Client: My target is a thioredoxin-like fold domain-containing protein from Candidatus Altarchaeales: MVKLVLYTGTNCPKCPAAHGVVEEVANELGLVNGKDYVVKNIDDEEVMIEALQNQVASTPAIVINNEVAFIGDVPSKEELLKKLK

The starting minibinder has 93 residues: SLEEIIERKAELMQSVVQAFQTTIKIFSKKRDLKKLEKKVEKLEELAEEFKNSLLKDKKEIAKKFVKTMKEVREEMGEENDDWVYKFAEKKLN

The two are predicted to dock like this:
């Protein structure tokens, strides 16, 4: 099971910032893209269905260990680190 | 089959309800969401009504569900992120 999933979308102004925060935290904690976290785009219908099944109805969203941690907003680095510890 | 299509629609409605309920839980720490909560309760009632209704009534109930979803999105202030509404409109109508 992937530890962290970031859901993004093309028409999503906040998504680049959220992606940046995730990458910054991943770099600090040594998390590997594709192993410890993944970034998925809801423009793909399969991803959109998956997001809804994980209780995500807005982007950006961060799901950690199958629990929605952040939705519709960009967390600070500190907020994201706190959810991962 | 028609039964499978109806079941998929009911499942989509429930997923949408749960996703909005989770969003409300996360947002409630920042603002008063009583109006939004009432709209999501209506969505939950419509999803249950859809499951329990006669086949002839299901299309109208689905239309009401999609309309109420639009109202929820507007209450949330997500002006440029309407993919849930577009997806639901496509699948429920």
């Amino acid at each position: 099971m992937v530890k962290l999933v970031l859901y993004t979308g093309t028409n999503c102004p906040k998504c680049p910032a959220a992606h940046g925060v995730v990458e910054e935290v991943a770099n600090e904690l040594g998390l590997v893209n594709g192993k410890d976290y993944v970034v998925k785009n809801i423009d793909d219908e399969e991803v959109m269905i998956e997001a809804l099944q994980n209780q995500v109805a807005s982007t950006p969203a961060i799901v950690i260990n199958n629990e929605v941690a952040f939705i519709g907003d960009v967390p600070s680095k500190e907020e994201l680190l706190k959810k991962l510890k | 089959s028609l039964e499978e299509i109806i079941e998929r629609k009911a499942e989509l409605m429930q997923s949408v309800v749960q996703a909005f309920q989770t969003t409300i839980k996360i947002f409630s720490k920042k603002r008063d969401l009583k109006k939004l909560e009432k709209k999501v309760e209506k969505l939950e009632e419509l999803a249950e009504e859809f499951k329990n209704s006669l086949l002839k009534d299901k299309k109208e109930i689905a239309k009401k569900f999609v309309k109420t979803m639009k109202e929820v999105r507007e209450e949330m202030g997500e002006e440029n992120d309407d993919w849930v509404y577009k997806f639901a409109e496509k699948k429920l109508n």

Where do they meet?

Consultant: Binder helix 1 lies against target Gln55, Ala57, Val68 and Ile71. A binder loop reaches target Ser58 and Thr59, while helix 4 covers target Ile42, Met48, Ile49 and Leu52 and forms salt bridges with Glu45. All structures and outcomes here are computed predictions, not measurements.

Client: Each round compares one binder swap with the best design so far, the reference. Tell me plainly whether p.Gln18Arg helps or harms binding.

Consultant: It is predicted to help, and becomes the reference. On helix 1, glutamine and arginine alike only graze target Gln55, and binder Trp83 loses contact with target Leu52. The contacts don't explain the gain.

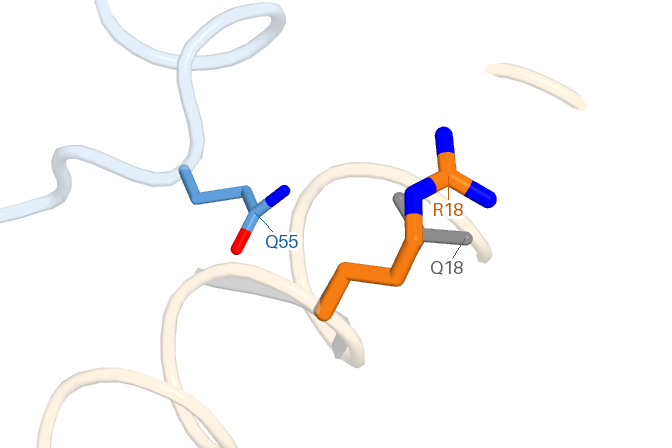
Binder p.Gln18Arg near target Gln55, with the old side chain gray, the new one orange and the target blue. Dashes in these pictures mark polar contacts in a single prediction; the discussion ignores those that don't recur across predictions.

Client: Is p.Trp83Tyr likely to be harmful to binding?

Consultant: Yes, likely harmful, so tryptophan stays. From helix 4, it rests against target Ile42, Met48, Ala57, Ser58 and Thr59. Tyrosine keeps Ile42 and Met48, adds Gly9, and hydrogen-bonds to target Asp43 and the Thr10 and Asn11 backbone. Binder Arg73 loses its bond to target Ala57. The new polar contacts apparently cannot replace the larger ring's fit.

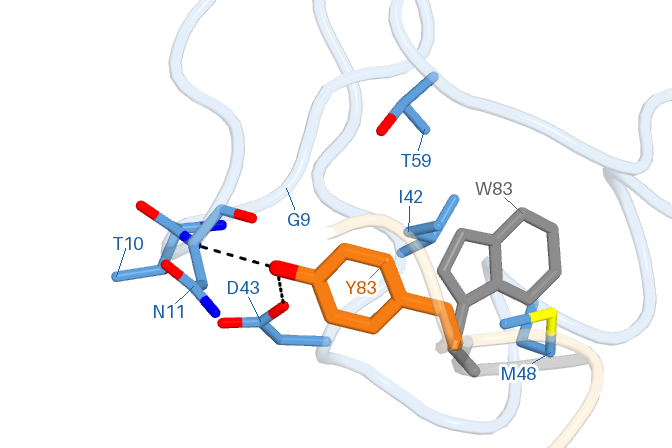
Binder p.Trp83Tyr with target Thr10, Asn11, Ile42, Asp43 and Met48.

Client: Summarise the binding consequence of p.Glu78Phe.

Consultant: Reduced binding is predicted, so it is dropped. This loop glutamate hydrogen-bonds to target Ser58, whereas phenylalanine only leans against it. Binder Asp81 gains bonds to target Ser58 and Thr59, but binder Arg73 loses its bonds to Ala57 and Ser58, seemingly a poor trade.

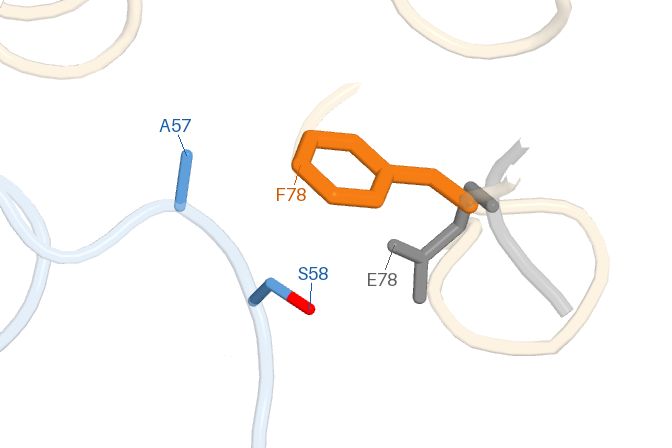
Binder p.Glu78Phe with target Ala57 and Ser58.

Client: Rank p.Asn80Val against the reference: which binds more strongly?

Consultant: The variant is predicted to be far stronger, and is carried forward. The loop asparagine hydrogen-bonds to the backbone of target Thr59; valine instead nestles against target Ala57. Binder Asp81 gains a backbone-to-backbone bond with Ala57 and a bond to Ser58. Valine may seat the loop better, outweighing the contacts helix 1 gives up at target Ala57 and Val68.

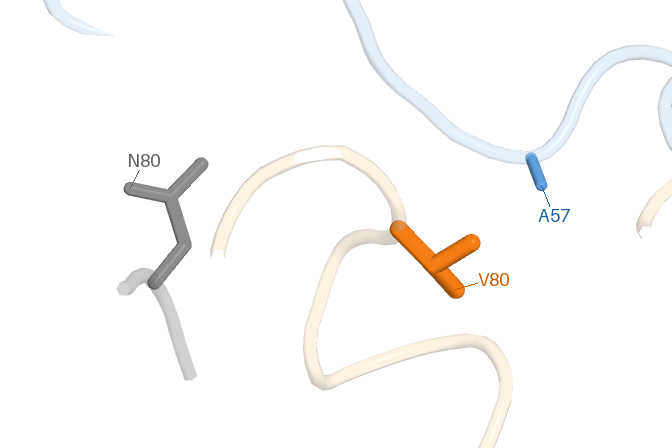
Binder p.Asn80Val with target Ala57, the old binder laid onto the new pose.

Client: Quick sanity check on p.Glu78Gln: gain, loss, or wash?

Consultant: A predicted wash, so Glu78 remains. It now only brushes target Ser58, and glutamine makes no lasting contact. The charge seems to matter little in this loop arrangement.

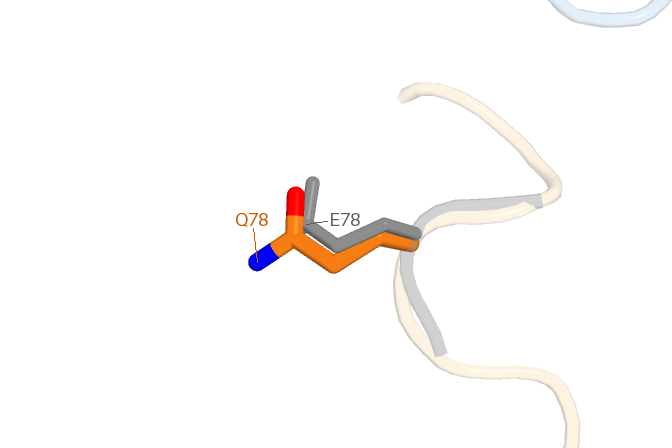
Binder p.Glu78Gln, with no target residue close enough to draw.

Client: If p.Val16Ile were built, would it beat the reference?

Consultant: Probably not; they are expected to be even, and valine stays. Isoleucine's extra carbon turns a glancing contact between helix 1 and target Leu52 into closer packing, without evident benefit.

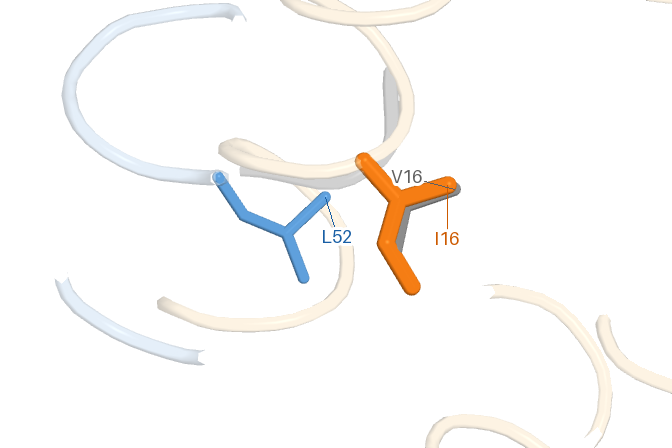
Binder p.Val16Ile with target Leu52.

Client: Plainly, does p.Ala19Gln help or harm?

Consultant: It harms predicted binding badly and is discarded. Ala19, on helix 1, sits against target Gln55. The variant cannot be placed reliably on the target, so its contacts are unknown. A longer, polar side chain plausibly lacks room where a methyl group fits.

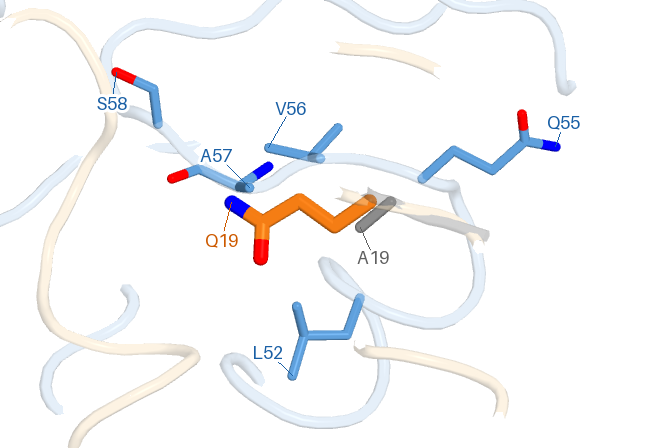
Binder p.Ala19Gln laid onto the earlier design's pose, with target Leu52, Gln55, Val56, Ala57 and Ser58.

Client: Is p.Trp83Phe likely to hurt binding?

Consultant: Yes, a large loss is expected, so Trp83 stays. Phenylalanine keeps target Ile42 and Met48 but loses Leu52 and Ala57. Binder Val80 and Asp81 also let go of Ala57, and Asp81 loses its bond to target Ser58, although binder Ala19 and Phe20 now reach Ala57. Tryptophan's double ring may both span the patch and support the loop.

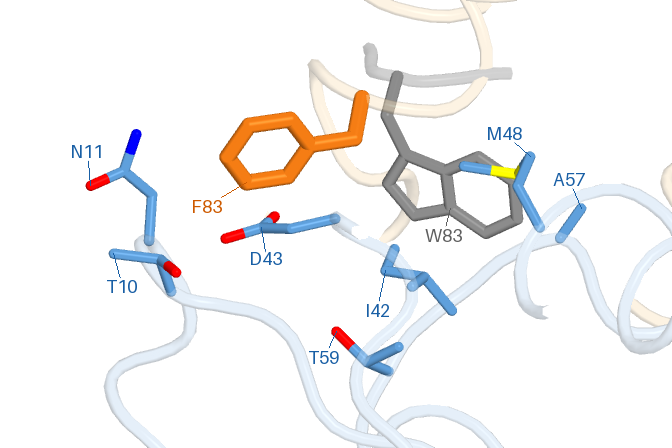
Binder p.Trp83Phe with target Ile42, Met48, Ala57 and their neighbours.

Client: What is the binding consequence of p.Lys91Asp?

Consultant: Sharply reduced binding is predicted, and lysine is retained. On helix 4, it forms a salt bridge with target Glu45. Aspartate puts a negative charge beside that glutamate, presumably turning attraction into repulsion.

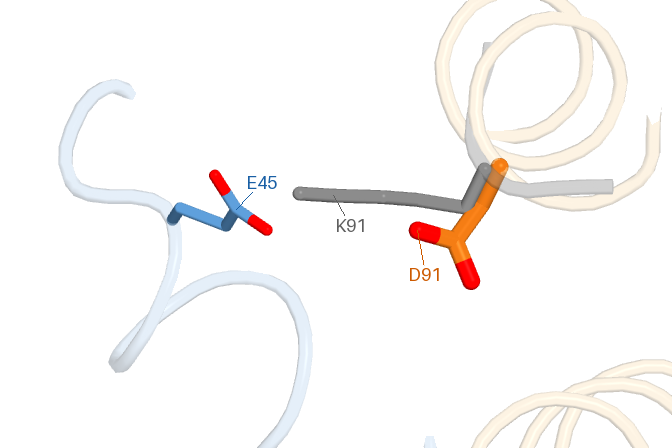
Binder p.Lys91Asp with target Glu45.

Client: Which binds more strongly, p.Phe87Val or the reference?

Consultant: Neither; they look equivalent as modelled, so the reference stands. Phe87, on helix 4, covers target Glu45, Met48, Ile49 and Leu52. Valine reaches only Glu45 and Met48, while binder Phe27 gains contact with target Ile71. The ring's extra reach appears dispensable.

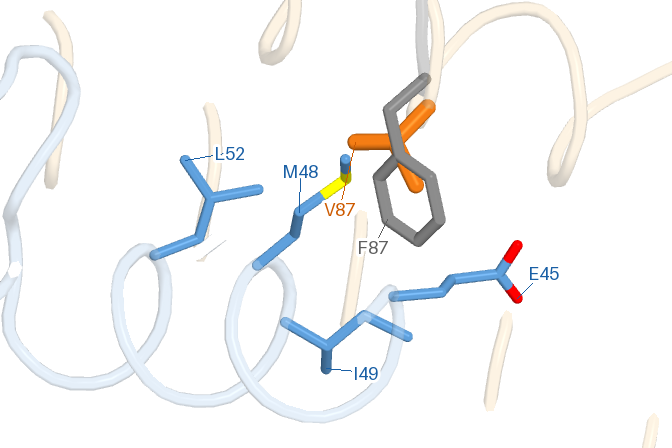
Binder p.Phe87Val with target Glu45, Met48, Ile49 and Leu52.

Client: And p.Glu79Leu: gain, loss, or wash?

Consultant: A predicted gain, making this the reference. The loop glutamate skims target Ala57 and Ser58, and leucine skims only Ser58. Removing a charge might suit this acidic loop, but the contacts offer no clear explanation.

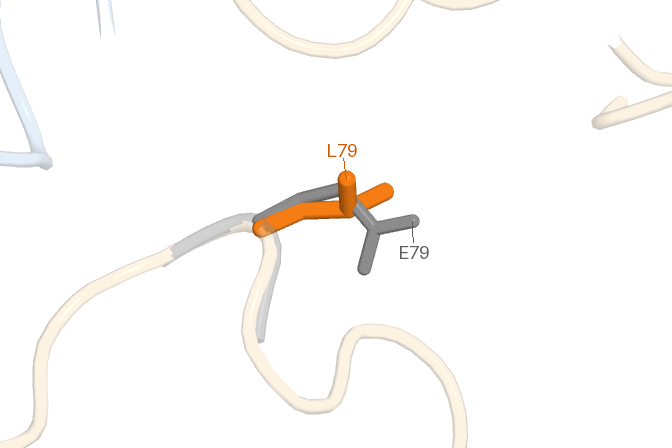
Binder p.Glu79Leu, with no target residue near enough to show.

Client: Would p.Phe27Leu, once built, beat the reference?

Consultant: Probably not; it is expected to fall short, so Phe27 stays. Its ring reaches from helix 1 to Ile71 on a target strand, whereas leucine finds no stable partner. The salt bridge from binder Lys90 to target Glu45 also goes. Being hydrophobic seems insufficient here without the ring's reach.

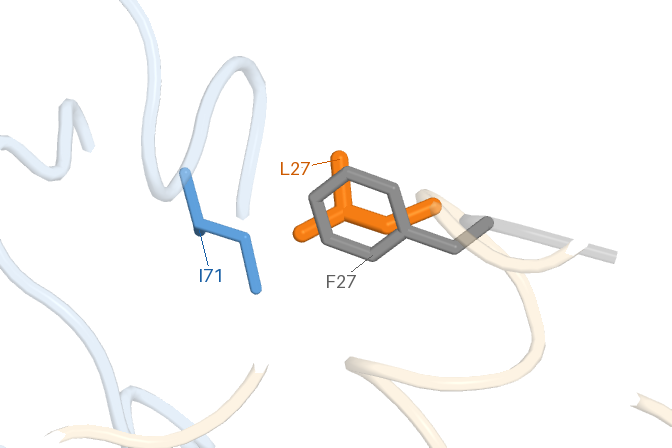
Binder p.Phe27Leu with target Ile71.

Client: Tell me whether p.Ser15Asp helps or harms.

Consultant: Neither, really, by prediction, and serine remains. Both side chains touch target Leu52 from helix 1. Aspartate adds target Gln53, while binder Asp81 loses its hydrogen bond to target Ser58, with no net advantage.

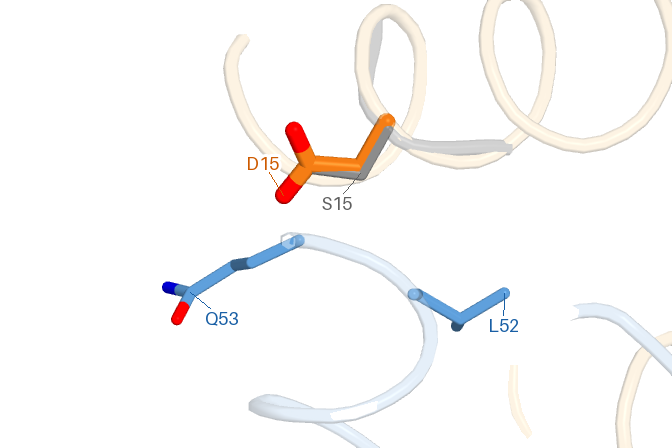
Binder p.Ser15Asp with target Leu52 and Gln53.

Client: Is p.Ser15Asn likely to be harmful?

Consultant: No, likely neutral, and it is not adopted. Asparagine also keeps target Leu52 and adds Gln53. Since acid and amide fare alike, neither the charge nor the added contact seems important.

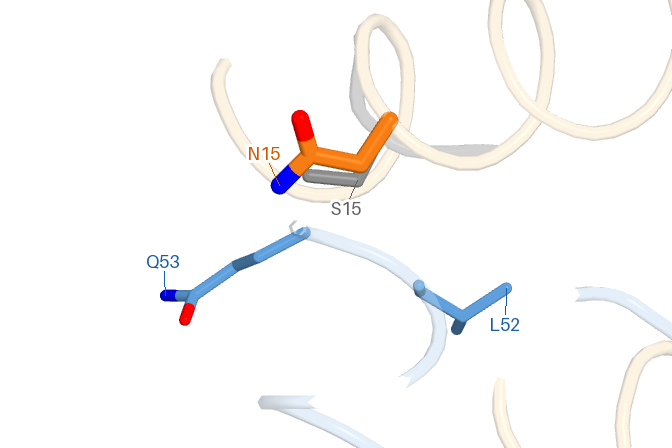
Binder p.Ser15Asn with target Leu52 and Gln53.

Client: Sum up what p.Val16Leu does to binding.

Consultant: Predicted binding is unaltered, so Val16 stays. Like isoleucine, leucine settles against target Leu52, which valine hardly reaches. More hydrophobic bulk here apparently earns nothing.

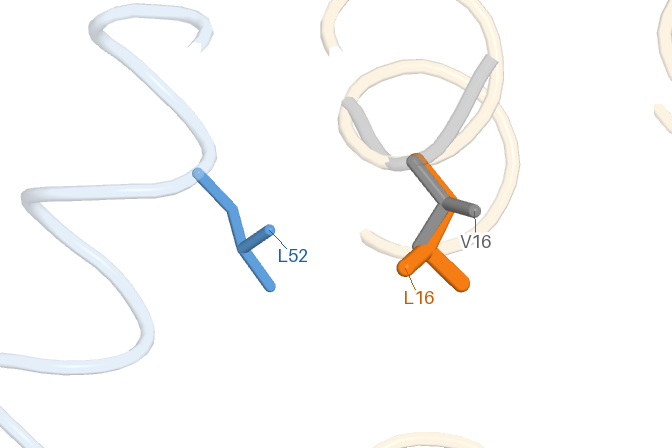
Binder p.Val16Leu with target Leu52.

Client: How does p.Phe87Leu rank against the reference?

Consultant: They are computed to be about equal, and Phe87 is kept. Leucine holds target Glu45 and Met48 but gives up Ile49 and Leu52, as valine does. A smaller hydrophobic side chain seems to suffice.

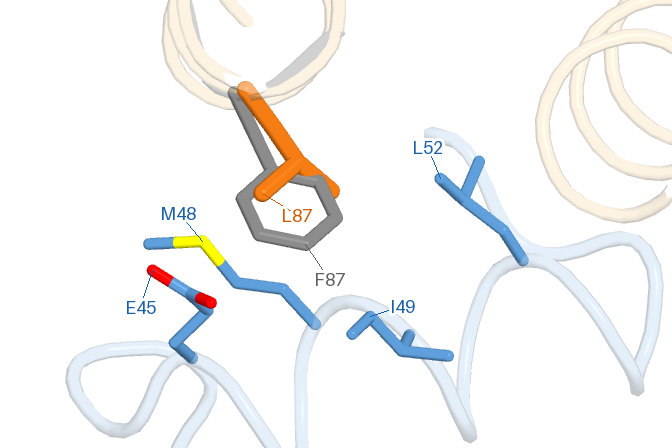
Binder p.Phe87Leu with target Glu45, Met48, Ile49 and Leu52.

Client: Quick check on p.Trp83Tyr in the current reference: gain, loss, or wash?

Consultant: A predicted loss again, so it is set aside. Of target Ile42, Met48, Leu52 and Ala57, tyrosine retains only Met48. Binder Val84 shifts from target Leu52 to Met48, and binder Asp81 loses its bond to target Ser58. Even with the altered loop, the site seems to prefer tryptophan's breadth.

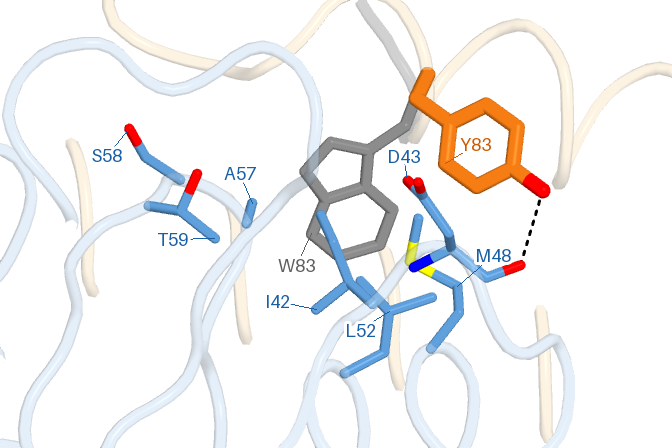
Binder p.Trp83Tyr with target Ile42, Met48, Leu52, Ala57 and their neighbours.

Client: Assuming p.Thr22Asp were built, would it beat the reference?

Consultant: Probably not; its predicted binding is weaker, so threonine stays. On helix 1, Thr22 hydrogen-bonds to target Gln55 and lies against both Gln55 and Val68. Aspartate still touches Gln55 but loses the bond and Val68. Threonine's hydroxyl and methyl probably suit this partly polar, partly greasy spot.

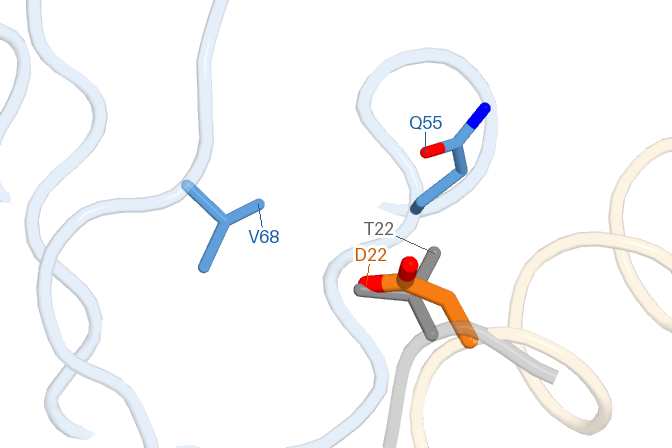
Binder p.Thr22Asp with target Gln55 and Val68.

Client: Which design is best overall?

Consultant: The one carrying p.Gln18Arg, p.Asn80Val and p.Glu79Leu. It is predicted to bind far better than the start, with a confidently modelled interface. Its sequence is: SLEEIIERKAELMQSVVRAFQTTIKIFSKKRDLKKLEKKVEKLEELAEEFKNSLLKDKKEIAKKFVKTMKEVREEMGELVDDWVYKFAEKKLN

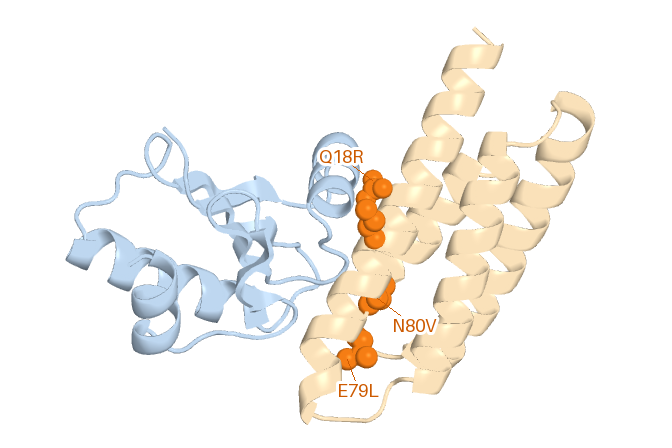
The final complex, with the target pale blue, the binder pale orange and side chains that differ from the start as orange spheres.

Client: So what does this target want from a binder?

Consultant: The predictions favor tryptophan at binder position 83, spanning target Ile42, Met48, Leu52 and Ala57. In the loop, they favor a compact hydrophobic Val80 against target Ala57, with binder Asp81 hydrogen-bonding along target Ala57 to Thr59. Helix 1 does best with a small Ala19 and a hydrogen-bonding Thr22 at target Gln55, and an aromatic Phe27 at target Ile71. Binder position 91 should offer a positive charge to target Glu45. Binder Arg18 and Leu79 are favored for unclear reasons, while positions 15, 16 and 87 tolerate the alternatives tried.

On the binder, the predictions argue against smaller rings at 83, a long side chain at 19, aspartate at 22 or 91, leucine at 27 and phenylalanine at 78.